Substitutions in a nanobody against a TnsA-like transposase subunit

The target is the TnsA-like heteromeric transposase endonuclease subunit from Actinomycetes.

Target sequence: MAVRGLLETEARFVSAEGEVVSTQVRHVDGDRAVHGLPVRRIRSFAGQRNYSGLFWSVTTGGHVWYESLLELDRLWLADFDPEVVWIASQPVYLTGMDVAVRRRHTPDLLLKRRDGGFLVVDVKPEKFARLREVAEVFDWTGRVCSARGWRYEVWCGASATLLANVRWISSARRTELIDRAALDAVTSVGEAGMTIAEIWRAASSVVAEPLVKPAVMHLLWTHSWETELSVPLSGQSRITSVTGAP

Starting nanobody, numbered sequentially along the chain: QVQLVESGGGSVQAGGSLRLSCAASGYTSNKYAFGWFRQAPGKEREGVAALRLLTGTLYYADSVKGRFTVSLDNAKNTVYLQMNSLKPEDTALYYCAAVKRDPWNFLDPEEYDYWGQGTQVTVSA

All structures and effects on binding described here are computed predictions, plausible perhaps, but never measured.

1. Thr28Pro/Arg52Gln is predicted to be strongly deleterious. In the starting design, Thr28 of CDR1 rests against target Thr240 and hydrogen-bonds to it through its backbone, while Arg52 of CDR2 forms a salt bridge with target Asp81. Proline has no amide hydrogen and glutamine no charge, so either could be responsible. The mutant cannot be placed reliably on the target.

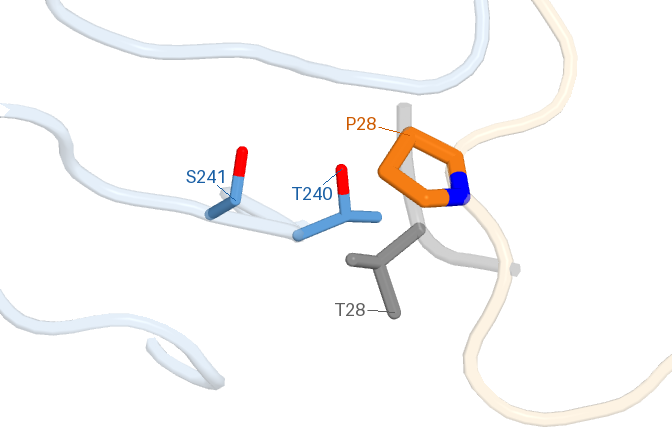
Thr28Pro beside target Thr240 and Ser241, with the old side chain gray, the new one orange and target residues blue. Only one of the repeated predictions is pictured each time, with dashes for its possible hydrogen bonds; a bond that most other predictions lack is treated as absent in the text.

2. With Asn30Ser/Phe106Glu, the modelled interface deteriorates sharply. Asn30 in CDR1 had hydrogen-bonded to target Glu226 and the Thr227 backbone and leaned on Leu229, and Phe106 in CDR3 had packed against target Arg151. Glutamate might seem a natural partner for that arginine, but no dependable binding mode emerges. This pair alone cannot tell us which substitution does the damage.

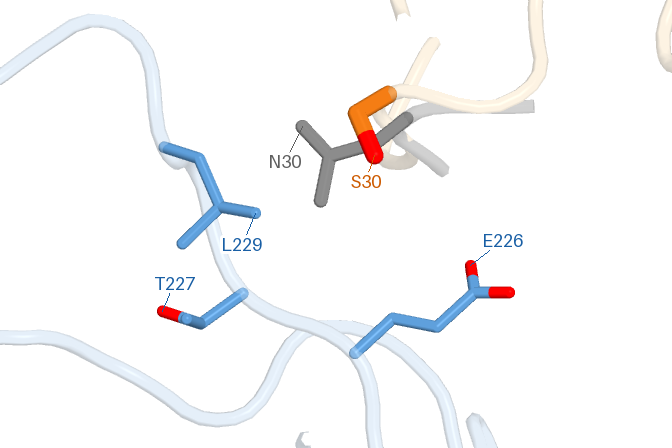
Asn30Ser with target Glu226, Thr227 and Leu229.

3. Phe106Val on its own greatly underperforms the starting design in silico. The ring that lay against target Arg151 is gone, and the complex has no well-defined arrangement. An arginine offers a long aliphatic stem and a flat face for packing, which the short, β-branched valine probably covers poorly.

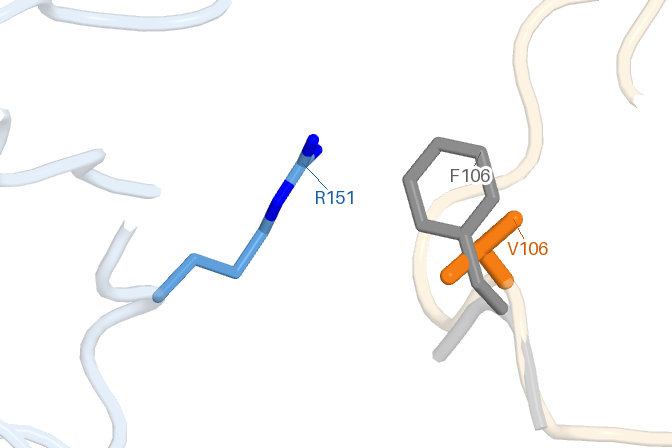
Phe106Val next to target Arg151.

4. Predicted affinity increases with Lys31Arg, and this mutant becomes the incumbent. The CDR1 lysine only packed against target His223, whereas the arginine lies against target Pro82 and forms a salt bridge with Glu226. Since the charge is unchanged, the gain likely comes from the reach and broad guanidinium group of arginine.

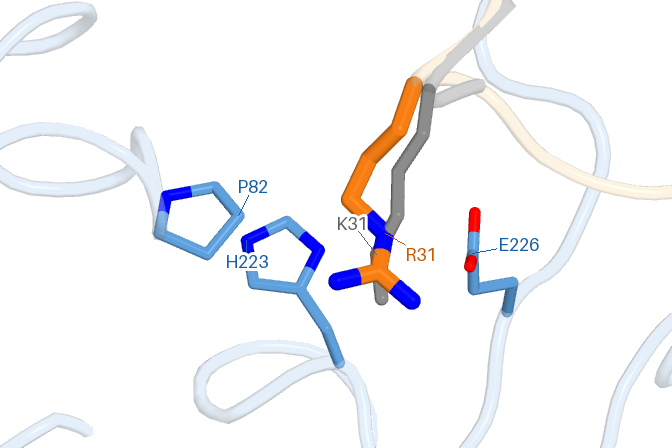
Lys31Arg among target Pro82, His223 and Glu226.

5. Arg52Lys is predicted to be roughly neutral, so the incumbent keeps its arginine. Lysine preserves the salt bridge to target Asp81 but sits near the like charge of target Arg113. CDR3 adjusts: Asp102 trades its backbone hydrogen bond to target Arg113 for packing and loses its salt bridge to Arg151, and Trp104 comes away from Arg113. Either cation seems able to serve Asp81.

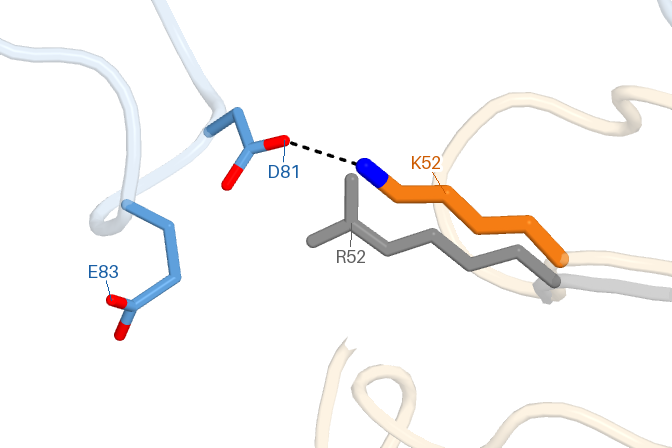
Arg52Lys near target Asp81 and Glu83.

6. The modelled interaction gets stronger with Gly56Glu/Phe106Leu, and both substitutions are carried forward. Gly56 in CDR2 merely grazed target Gly157. Glutamate extends across target Ala158, Ser159 and Leu162, hydrogen-bonding to both the backbone and the side chain of Ser159. Leu106 keeps the packing on target Arg151, so a ring is evidently dispensable there. The new glutamate contacts are the likelier source of the gain, though neither substitution is tested alone.

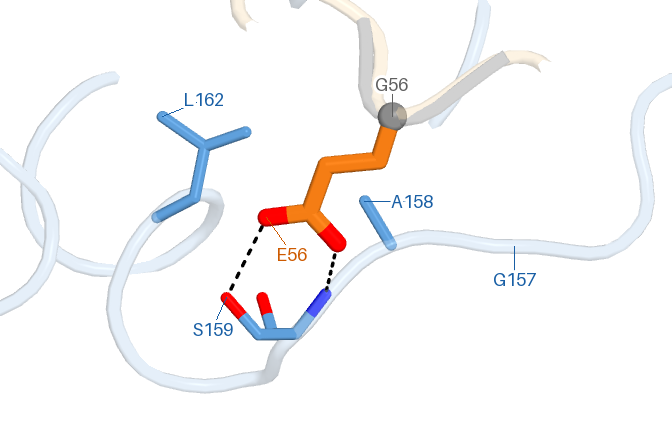
Gly56Glu alongside target Gly157, Ala158, Ser159 and Leu162.

7. Lys100Phe makes the modelled interaction much weaker, and the incumbent stands. The CDR3 lysine only brushed target Ser241, and the phenylalanine finds no consistent partner in this mutant. Losing so marginal a contact does not explain so large a drop.

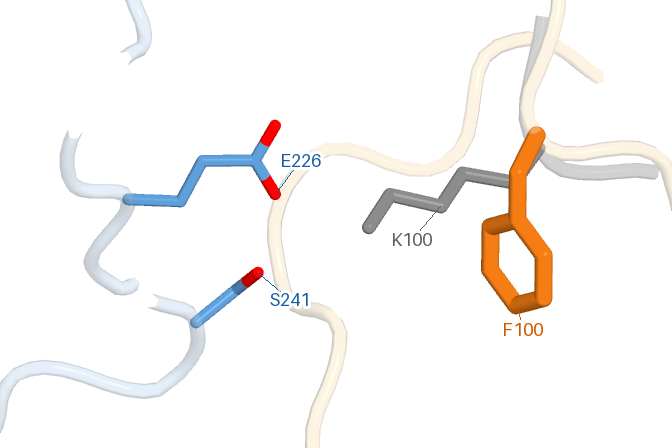
Lys100Phe with target Glu226 and Ser241.

8. Asn30Ser, now alone, leaves predicted affinity essentially unchanged and is not retained. Serine gives up the hydrogen bonds to target Glu226 and Thr227 and scarcely reaches Leu229, while binder Lys100 picks up a salt bridge to Glu226, perhaps in compensation. This points to Phe106Glu as the main problem in mutant 2, although the background differs.

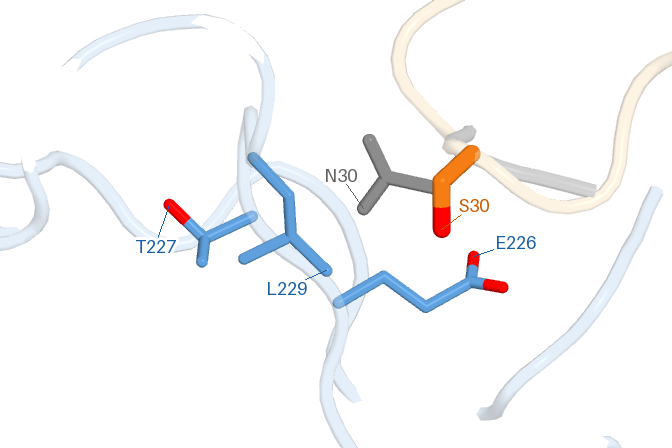
Asn30Ser beside target Glu226, Thr227 and Leu229.

9. Ala33Thr/Thr57Ser/Lys100Phe outperforms the incumbent in silico and replaces it. Position 33 in CDR1 has no persistent target contact before or after. In CDR2, Thr57 packed against target Glu153, and serine hydrogen-bonds to it instead. Phe100 now settles on target Ala245 and Pro246, a nonpolar surface that suits a ring, while binder Asn30 loses its bond to the Thr227 backbone. Because Lys100Phe fared so badly alone, its value appears to depend on its companions, and no single substitution can take the credit.

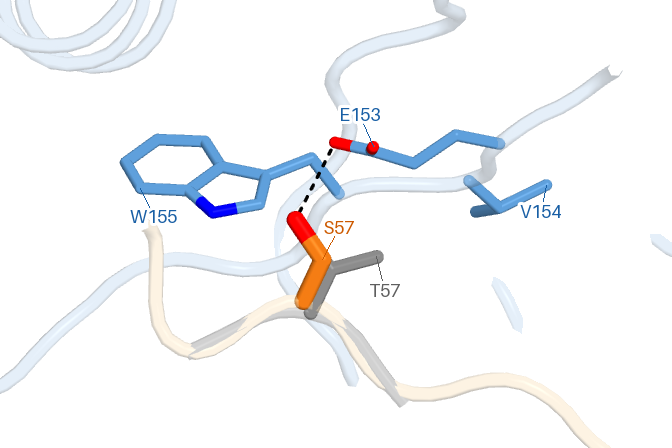
Thr57Ser against target Glu153, Val154 and Trp155.

10. For Ser57Asp, predicted affinity decreases steeply. The serine hydroxyl was hydrogen-bonded to target Glu153, and with aspartate there is no credible placement of the nanobody. Putting one carboxylate beside another presumably turns an attraction into a repulsion.

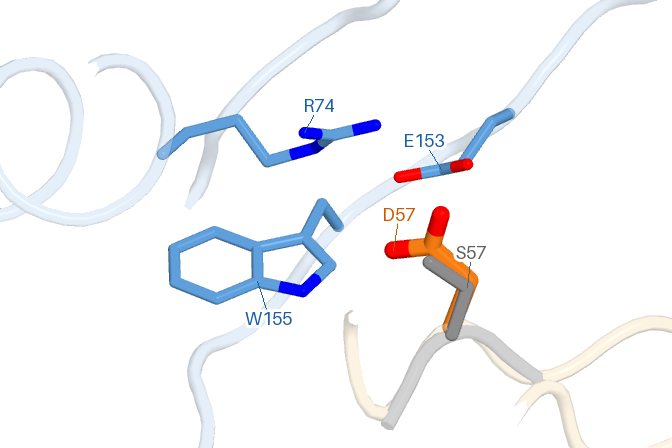
Ser57Asp, overlaid on the earlier design's pose, with target Arg74, Glu153 and Trp155.

11. The modelled interface deteriorates badly with Ser29Phe/Thr55Tyr/Tyr59Arg. In CDR1, Phe29 exchanges a hydrogen bond to target Glu226 for packing on Glu226, Thr240 and Ser241. In CDR2, Tyr55 keeps the threonine's contact with target Leu77 and backbone bond to Trp155, and adds packing on Arg74 and Asp81 and a hydrogen bond to Asp81. Arg59, however, loses the tyrosine's hydrogen bonds to target Arg151 and Glu153 and finds nothing lasting. The nanobody shifts, and its Arg52 leaves Asp81 for Glu153, close to the like-charged target Arg74. The added contacts apparently cannot pay for the displaced ones.

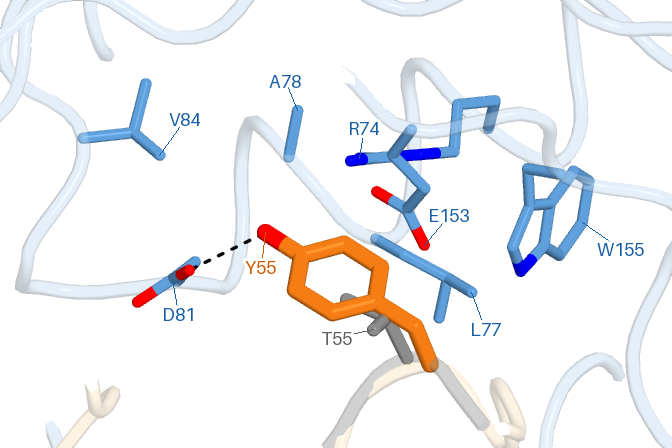
Thr55Tyr with target Arg74, Leu77, Ala78, Asp81, Glu153 and Trp155.

12. Ser29Phe/Thr55Asn/Ser57Ala falls far short of the incumbent in silico. It removes the hydroxyls that bonded binder Ser29 to target Glu226 and binder Ser57 to target Glu153, and alters the residue resting on target Leu77. Leaving those carboxylates without their donors is a plausible cause, but the mutant's position is too uncertain to apportion blame.

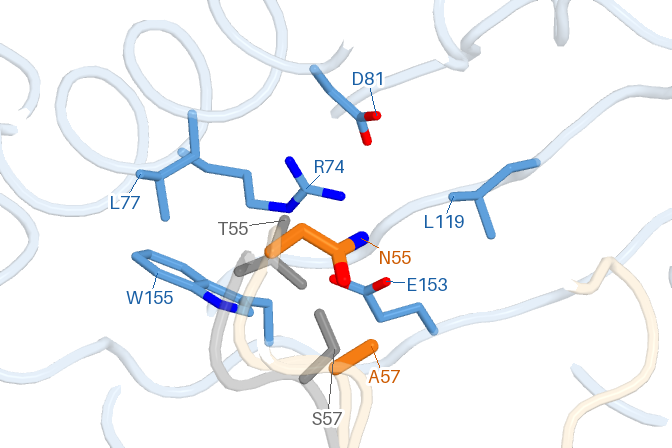
Thr55Asn and Ser57Ala, overlaid on the earlier design's pose, near target Arg74, Leu77, Asp81, Glu153 and Trp155.

13. Leu54Asp/Arg101Gly/Leu106Ile is predicted to be highly deleterious. Leu54 of CDR2 packed on target Phe80 and Asp81, an unwelcoming site for a carboxylate. The nanobody adopts a different binding mode, in which Asp54 pairs with target Lys124. Gly101 in CDR3 loses the arginine's faint contact with target Glu83, and Ile106 no longer holds target Arg151. I suspect the aspartate most, but the three effects cannot be separated.

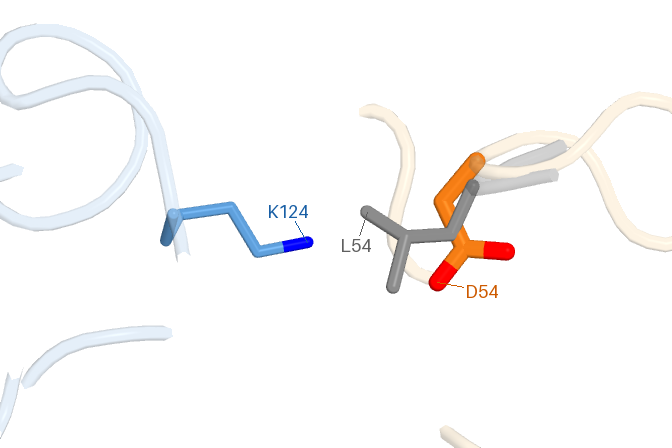
Leu54Asp and target Lys124, with the old binder overlaid on the new pose.

14. With Thr28Ser/Asn30Leu/Thr55Asn, the modelled interaction gets weaker. Ser28 keeps the backbone hydrogen bond to target Thr240 but loses the packing. Leu30 still touches target Leu229, and Asn55 retains the contacts with target Leu77 and Trp155. The missing methyl group at position 28 may matter, though these similar contacts explain the decline only in part.

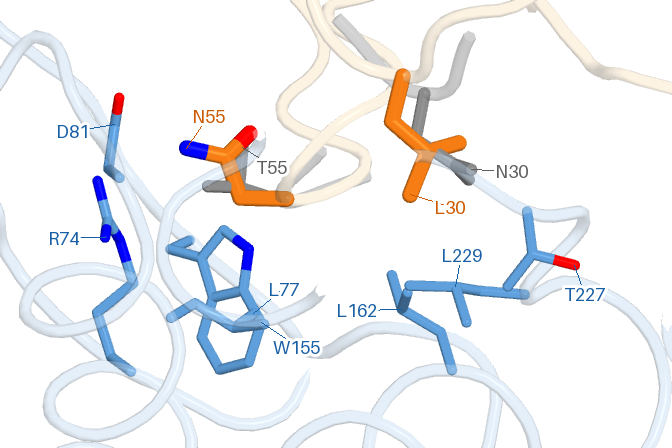
Thr55Asn and Asn30Leu, with target residues including Leu77, Trp155, Thr227 and Leu229.

15. Phe100Tyr performs on a par with the incumbent in silico, and phenylalanine stays. Tyrosine gives up the packing on target Ala245 and Pro246 for a hydrogen bond to Glu226, and binder Arg31 gains a salt bridge with target Glu83. The polar gains seem to offset the nonpolar loss.

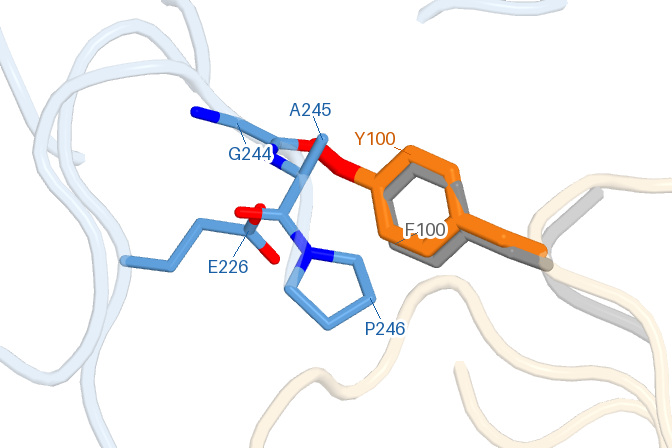
Phe100Tyr among target Glu226, Gly244, Ala245 and Pro246.

16. Thr55Asp brings a large decrease in predicted affinity. Threonine packed on target Leu77 and bonded to Trp155 through its backbone, whereas the aspartate mutant has no trustworthy pose. The similarly sized asparagine kept both contacts in mutant 14, which suggests that the trouble is a negative charge beside a leucine and near target Asp81 and Glu153.

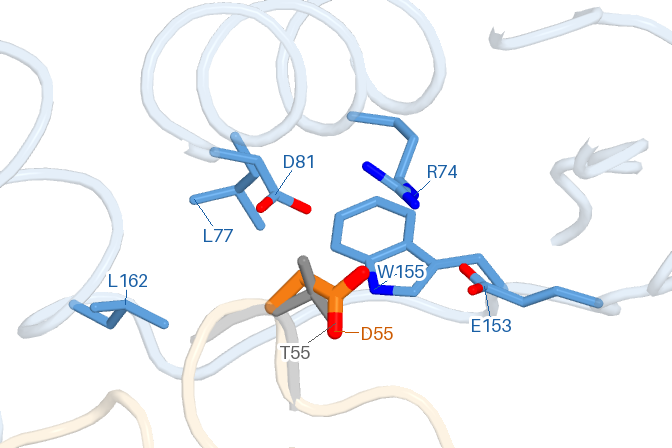
Thr55Asp, overlaid on the earlier design's pose, with target Arg74, Leu77, Asp81, Glu153, Trp155 and Leu162.

The best design overall is mutant 9, carrying Lys31Arg/Ala33Thr/Gly56Glu/Thr57Ser/Lys100Phe/Phe106Leu. It far outperforms the starting nanobody in silico, and its interface is predicted with confidence.

Final sequence: QVQLVESGGGSVQAGGSLRLSCAASGYTSNRYTFGWFRQAPGKEREGVAALRLLTESLYYADSVKGRFTVSLDNAKNTVYLQMNSLKPEDTALYYCAAVFRDPWNLLDPEEYDYWGQGTQVTVSA

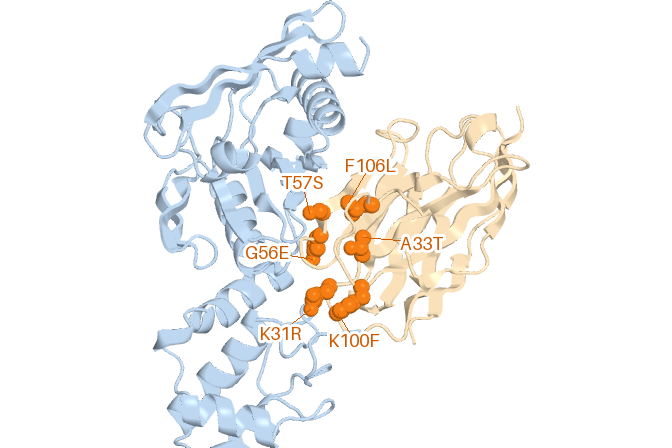
The final complex, with the target pale blue, the binder pale orange and side chains that differ from the start as orange spheres.

For this target, the predictions favor a binder that meets its acidic residues with cations and hydroxyls. In CDR1, that means Ser29 and Arg31 facing target Glu226, with Thr28 on Thr240, while position 30 tolerates serine. In CDR2, they favor arginine or lysine at 52 for target Asp81, and Ser57 and Tyr59 for Glu153. Uncharged Leu54 and Thr55 cover target Phe80 and Leu77, and Glu56 reaches out to Ser159.

In CDR3, the predictions favor leucine or phenylalanine at 106 against target Arg151, and accept phenylalanine or tyrosine at 100 alongside Thr33 and Ser57. Binder Asp102, Pro103 and Trp104 engage target Arg113 and Arg151 but were never varied. The clearest things to avoid are aspartate at 55 or 57 and valine at 106. Aspartate at 54, glutamate at 106, proline at 28 and bulky residues at 29 or 55 are also suspect, though each was seen only in combination.